Client: A tyrosine sits on a strand of my target, a bacterial heme-binding protein, between a glycine and a proline. What does a nanobody need to bind around it?

The target sequence: MEENRMILTDELCDKLCTAALEKSRELGVDVSFAVCDEHGLPRVYRRFGEALVLSITLVAGGYPLFYQGKIAGGIGVGGGTEEEDCAIAEYVVSVFEKLTK

The starting nanobody: QVKLEESGGGLVQAGGSLRLSCAASERSFSKGFYAWFRQAPGAEREFVAVITGRGGRKYYADSVKGRFTISRDNAKVTVYLQMNNLKREDTAVYFCAVMFMYADGEGFFMYMYWGQGTQVTVSS

Folding the sequences together gives this model.
Amino acid sequence: MEENRMILTDELCDKLCTAALEKSRELGVDVSFAVCDEHGLPRVYRRFGEALVLSITLVAGGYPLFYQGKIAGGIGVGGGTEEEDCAIAEYVVSVFEKLTK
Amino acid sequence: QVKLEESGGGLVQAGGSLRLSCAASERSFSKGFYAWFRQAPGAEREFVAVITGRGGRKYYADSVKGRFTISRDNAKVTVYLQMNNLKREDTAVYFCAVMFMYADGEGFFMYMYWGQGTQVTVSS
């Protein structure tokens, strides 16, 4: 049987969540942040500060995470403007890429 | 259910070009992330390119950088893959995929929907 290493460890998920928080504070916007695995199952959901409780139903700031040519999971950001959500998500993707080189 | 319909595949001479299209059946997915994957005979499906939400940011596998361009038309909910300077190793079935992410009362979810694929064959 093939054995796949879990890439989205709890430690990595924590670091991605920290990166999301840091960027949201830089932009001055409270957001909700989530990580899911390659099956779409939740790994992290965090509502920062007073982020809007409603509506990450269609997440403009959602990004797949790729590792060695395969999807490892995805992240989502909601609650800010489209530009803010995307900026936070793109920063988190860059952190993922740096940490998983 | 979301349906993705790929088109534009075929036989092409090495050095040539093809443009693949992927049309989604639902306008509500205009904000989705779209990706192209490919699978050569006997190989695992591999990532080719992705175009993100309305910002239109693009990421490419190293093997296709500079040769392939992904783009989208949100009004038509259609994604394109322009493939230039094709090589024999680009021969594969190309699959369109869309990622749709949402939250409901039970959590945050990612769904990936796949097309049926379109064959690209590069001859020498």

Consultant: That is target Y63, which lies against binder F33 and T52 at the start. All structures and outcomes here are computed predictions, untested by experiment. Each mutant is built on the best design so far and compared with it.

Client: What does S28D+F109M do to the binder?

Consultant: Neither original residue has a steady contact with the target. Predicted binding is about the same, so the starting design stays. D28 and binder K31 now rest against target L58, and M109 grazes target G40, to no evident benefit.

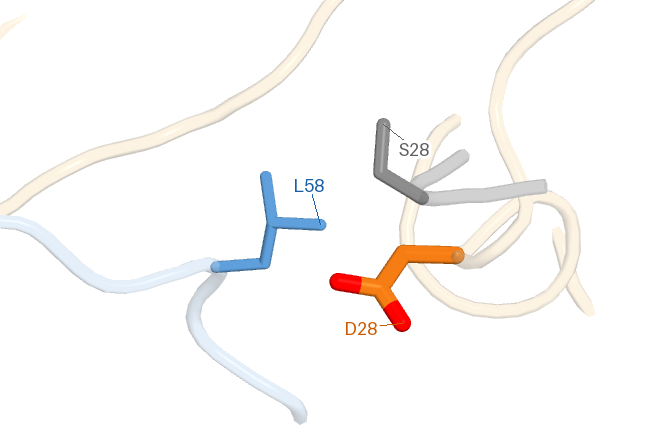
S28D beside target L58, with the old side chain gray, the new one orange and target residues blue. Only one of the repeated predictions is pictured each time, with dashes for its possible hydrogen bonds; the text counts only contacts that most of the models share.

Client: And T52L+F100T?

Consultant: T52 lies against target Y63, while F100 only brushes target T57 and L58. This mutant is expected to be a weaker binder. It has no reliable placement on the target, so contacts cannot tell us which mutation is responsible.

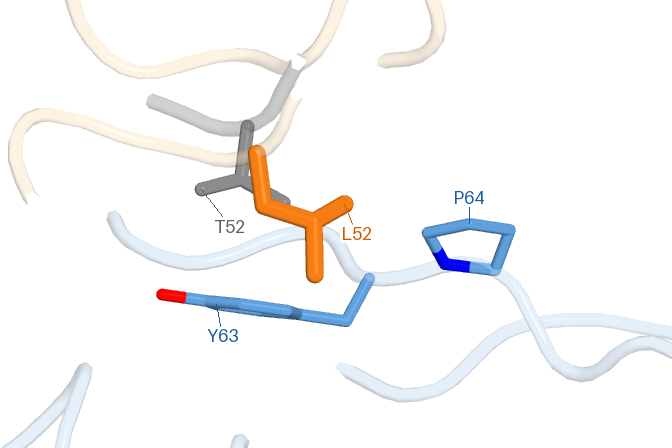
T52L with target Y63 and P64.

Client: How about R54K+Y59W?

Consultant: R54 leans on target E82, and Y59 has no steady partner. Expected binding hardly changes. W59 reaches target Y63 while K54 nearly lets go of E82, so a gain may offset a loss.

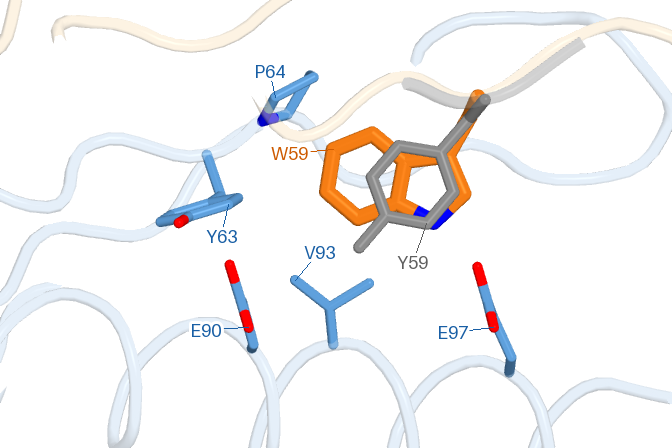
Y59W with target Y63, P64, E90, V93 and E97.

Client: What happens with R57S+A103P?

Consultant: R57 contacts target E90, and A103 contacts target I56. The result is a poorer predicted binder, with no dependable bound arrangement. Serine lacks arginine's reach, and proline restricts the backbone and removes its hydrogen bond donor, so either could be the cause.

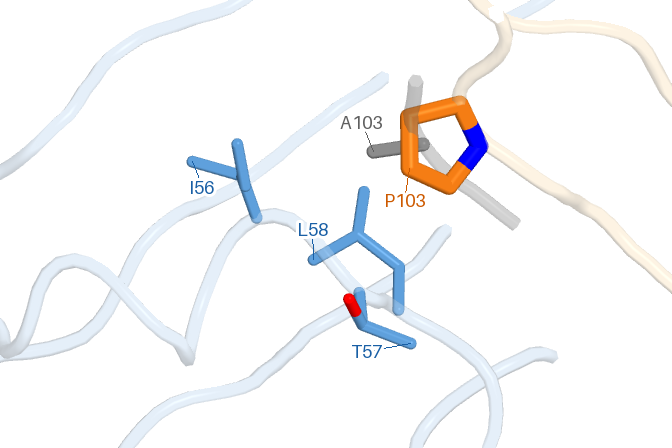
A103P with target I56, T57 and L58.

Client: And F100D+Y102L?

Consultant: Both original rings touch the target lightly, F100 at T57 and L58, Y102 at I56 and T57. The mutant is expected to be a weaker binder. Its position is too uncertain to interpret, though the rings might help shape their own loop, CDR3.

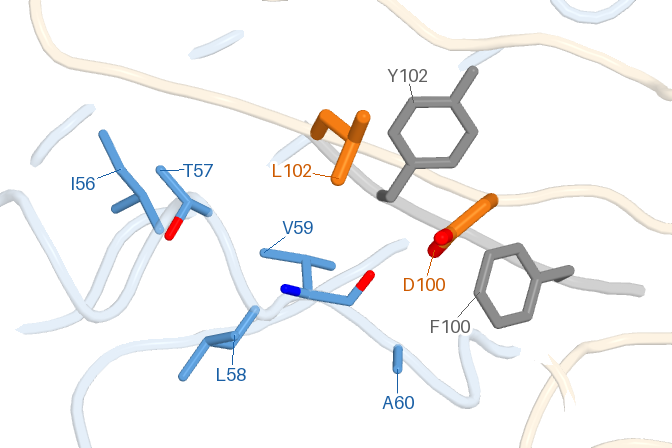
F100D+Y102L beside the target stretch from I56 to A60.

Client: What about F100V+F108L?

Consultant: F100 skims target T57 and L58, and F108 sits on target A34 and Y45. This is a comparable predicted binder, and it is not kept. The nanobody shifts, placing V100 on target L58 and L108 on target A34, C36 and G76. That movement may compensate for the smaller hydrophobic side chains.

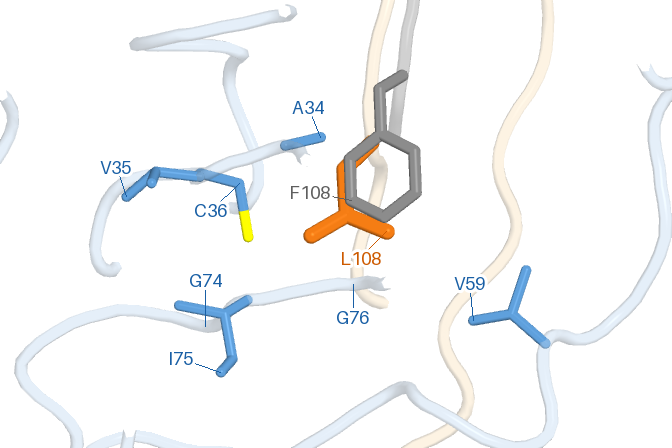
F108L with target residues including A34, C36 and G76.

Client: How does T52V+A103K fare?

Consultant: T52 touches target Y63, and A103 touches target I56. Predicted binding stays level, so we still have the starting design. V52 keeps the Y63 contact. K103 lies along target L54, hydrogen bonds to its backbone, and pairs backbone to backbone with target T57. Why those additions bring no gain is unclear.

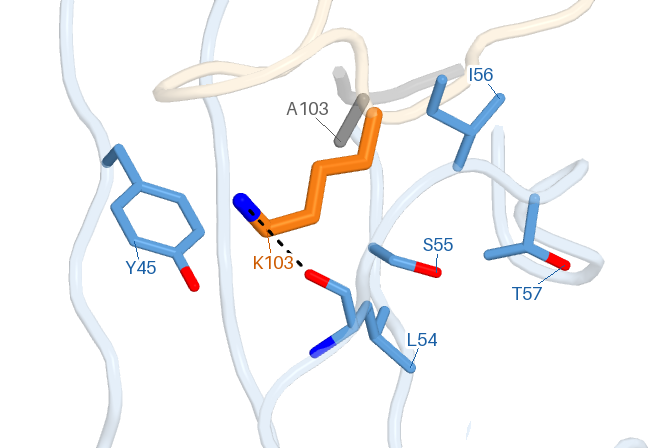
A103K with target Y45 and L54 through T57.

Client: And R54N+A103F?

Consultant: R54 rests on target E82, and A103 on target I56. This mutant is expected to be a stronger binder and becomes the best design so far. F103 packs against target Y45 and L54 and forms a backbone hydrogen bond with target T57, while N54 only grazes target Y63 and E82. Lysine at 103 makes that backbone bond too, so the ring's hydrophobic packing is a plausible difference, but neither mutation is tested alone.

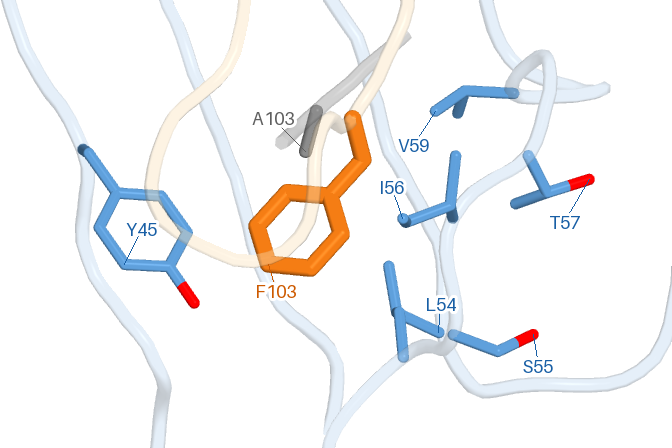
A103F with target residues including Y45, L54 and T57.

Client: What does K31E+Y59D do on that background?

Consultant: Here K31 touches target A60, and Y59 lies against target F66 and E97, hydrogen bonding to the latter. The mutant is expected to bind about as well, and is not carried forward. E31 has no steady contact, and D59 puts a negative charge near E97. Gains elsewhere, including a salt bridge from binder E44 to target K70, may compensate.

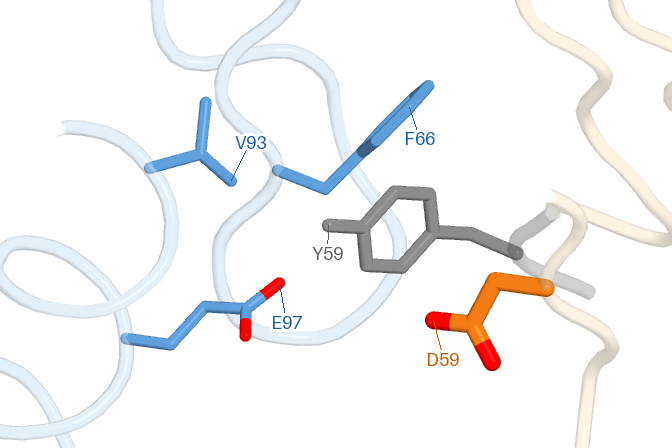
Y59D with target F66, V93 and E97.

Client: What about M99I+G107A?

Consultant: M99 sits against target I71, and G107 has no consistent contact. The pair gives a better predicted binder, and both mutations are kept. I99 just brushes I71, and A107 just brushes target P42, which hardly explains the gain. A branched side chain and the loss of a flexible glycine might steady CDR3.

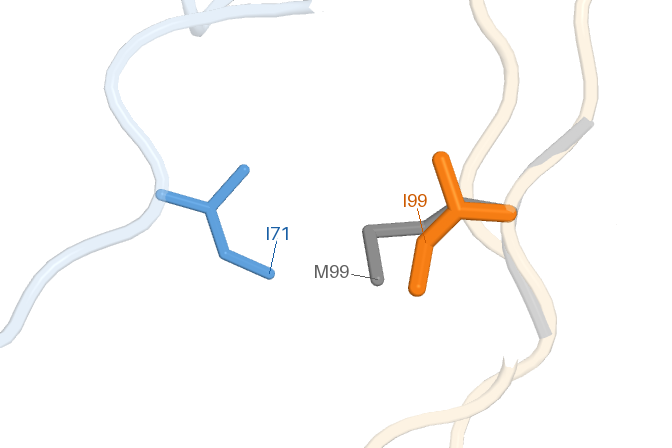
M99I beside target I71.

Client: And R57W?

Consultant: R57 now lies across target Y63, E90 and V93, with salt bridges to target E90 and E97 and a hydrogen bond to the E90 backbone. Predicted binding is essentially unchanged, so arginine stays. W57 keeps the packing without those polar bonds. Its broad ring may make up for them, or exposed salt bridges may be worth little here.

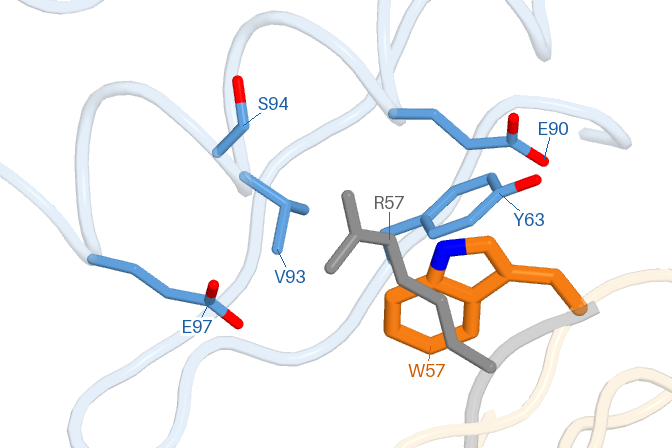
R57W with target Y63, E90, V93, S94 and E97.

Client: How does M101L fare?

Consultant: M101 reaches target C36, G62, I75 and G76, and its backbone hydrogen bonds to that of target V59. Leucine makes a poorer predicted binder. It keeps the backbone bond and touches target G62 and Y63, but loses the other contacts, and binder M110 comes off target C36. The branched side chain may fit awkwardly and disturb its neighbours.

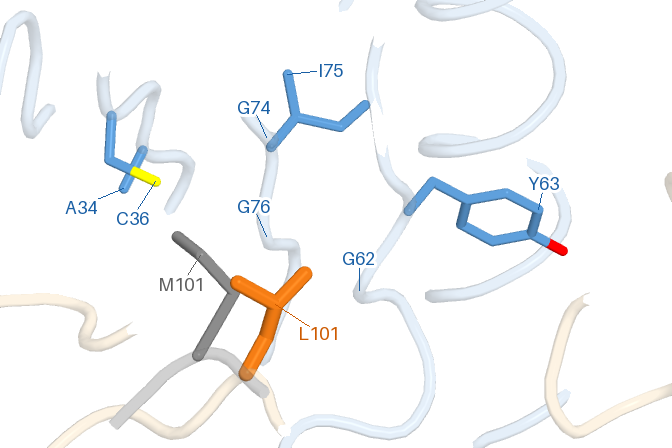
M101L with target residues including C36, G62, Y63 and I75.

Client: And M101K?

Consultant: It replaces the same methionine, lying against target C36, G62, I75 and G76. This mutant is expected to be a far weaker binder, and it cannot be placed with confidence. The likely cost is burying a charge in a largely nonpolar spot.

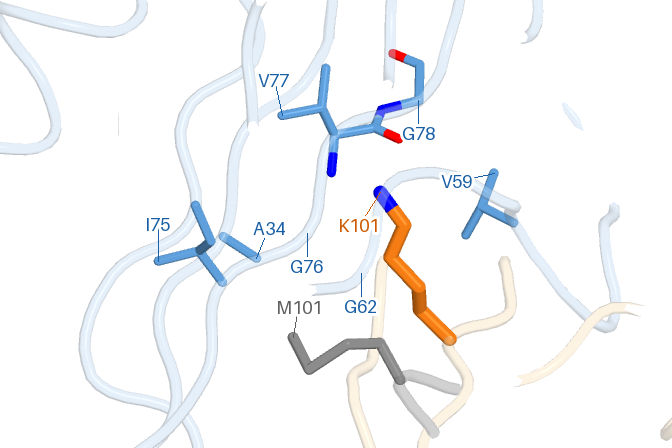
M101K with target residues including V59, G62, I75 and G76.

Client: What happens with R57Y+M112V?

Consultant: R57 has its packing and its salt bridges to target E90 and E97, while M112 only skims target I71. The outcome is a far poorer predicted binder, with no trustworthy bound structure. Since tryptophan is tolerated at 57, lost charge alone seems an unlikely explanation. Either tyrosine's fit or the change at 112 could matter.

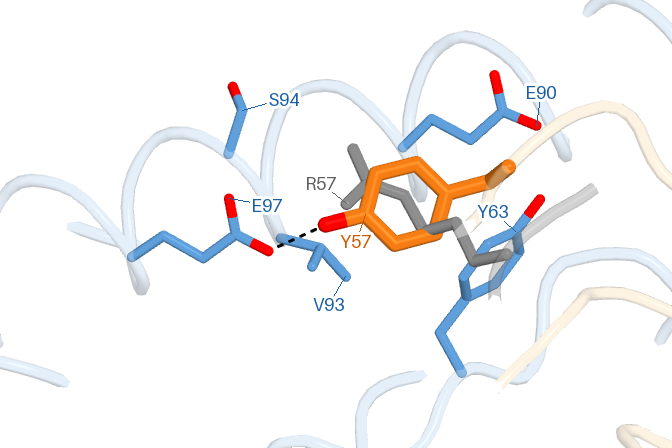
R57Y with target Y63, E90, V93, S94 and E97.

Client: How about T52N+R57W?

Consultant: Both original residues touch target Y63, and R57 also spans target E90, V93 and E97. This is a better predicted binder and becomes the best design so far. N52 hydrogen bonds to Y63, while W57 covers Y63, E90 and V93. Because R57W alone is neutral, the gain points to N52 and its polar amide, possibly in cooperation with the tryptophan.

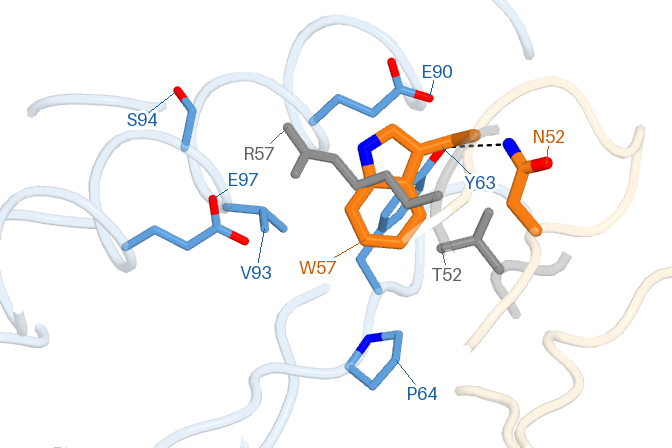
T52N+R57W with target residues including Y63, E90 and V93.

Client: And F109V?

Consultant: F109 now rests on target P42. With valine, the design is expected to be a weaker binder. V109 only grazes target G40, binder A107 leaves P42, and binder M110 loses both target C36 and its backbone bond to G40. The ring against proline probably holds this stretch of CDR3 in place.

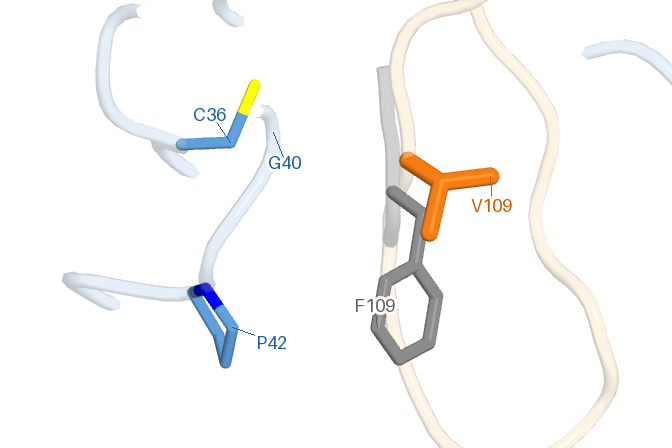
F109V with target C36, G40 and P42.

Client: What does F33Y+Y102L do?

Consultant: F33 covers target G62, Y63 and P64, and Y102 lies along target I56, T57 and L58. A poorer predicted binder results. Y33 keeps its contacts and adds a hydrogen bond to the G62 backbone, but L102 retains only L58. Both mutants containing Y102L fare worse, which casts suspicion on it without isolating it.

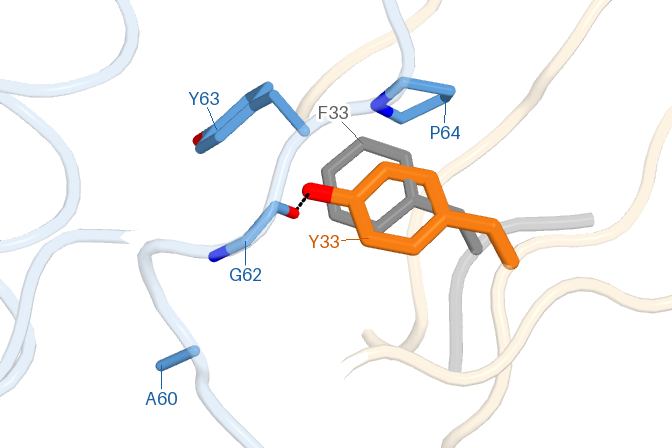
F33Y with target A60, G62, Y63 and P64.

Client: And M101G?

Consultant: In this background, M101 touches target G62 and makes its backbone bond with target V59. The glycine mutant is expected to be a stronger binder, and it is kept. The backbone bond survives, and binder F103 gains target S32, A34 and V59, although binder F108 and M110 give up some contacts. Removing the side chain may let the loop settle closer, whereas leucine and lysine still need room.

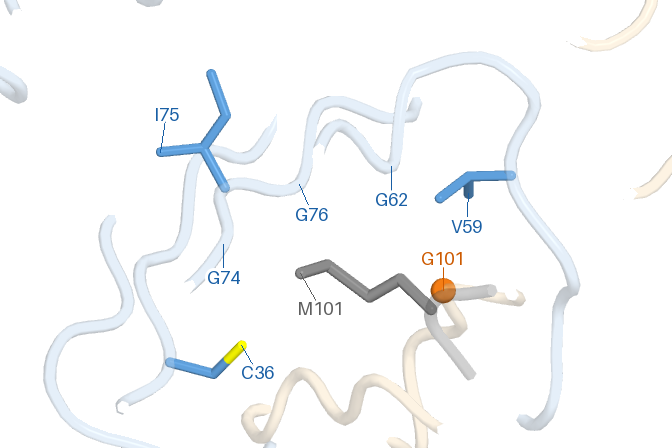
M101G with target residues including C36, V59, G62 and G76.

Client: Which design comes out best overall?

Consultant: The one carrying T52N+R54N+R57W+M99I+M101G+A103F+G107A. It is a far better predicted binder than the start, though its modelled interface is only moderately confident.

Its sequence: QVKLEESGGGLVQAGGSLRLSCAASERSFSKGFYAWFRQAPGAEREFVAVINGNGGWKYYADSVKGRFTISRDNAKVTVYLQMNNLKREDTAVYFCAVIFGYFDGEAFFMYMYWGQGTQVTVSS

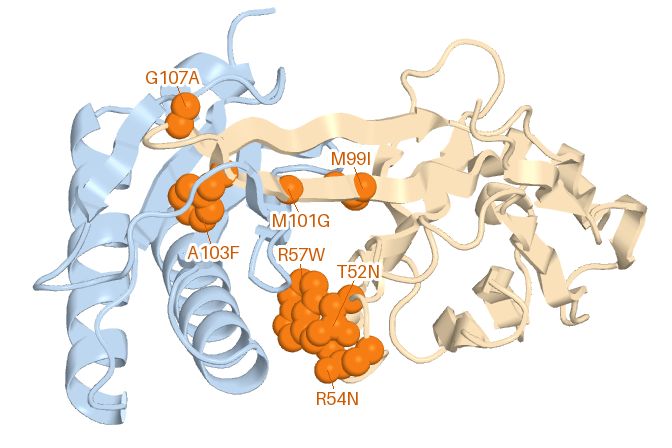
The whole final complex, with the target pale blue, the binder pale orange and side chains that differ from the start as orange spheres.

Client: So what does this target want from a binder?

Consultant: The predictions favor a hydrophobic CDR3 spread over the target's strands. Binder F103 sits among target A34, Y45, L54 and V59, binder F108 and M110 cover the area around target C36, and binder F109 holds target P42. Backbone hydrogen bonds from binder positions 101, 103, 105 and 110 fasten the loop. Glycine is the favored residue at 101, and I99 with A107 helps as a pair.

Around target Y63, they favor aromatic rings at binder 33 and 57 and a hydrogen bonding asparagine at 52. Binder F37, F47, V50 and Y59 surround target F66, and binder E44 pairs with target K70, while salt bridges from 57 appear dispensable.

They disfavor leucine and especially lysine at binder 101, and valine in place of the ring at 109. Proline at 103, leucine at 52 or 102, polar residues at 100, and R57Y+M112V also look risky, though that evidence comes only from paired mutations.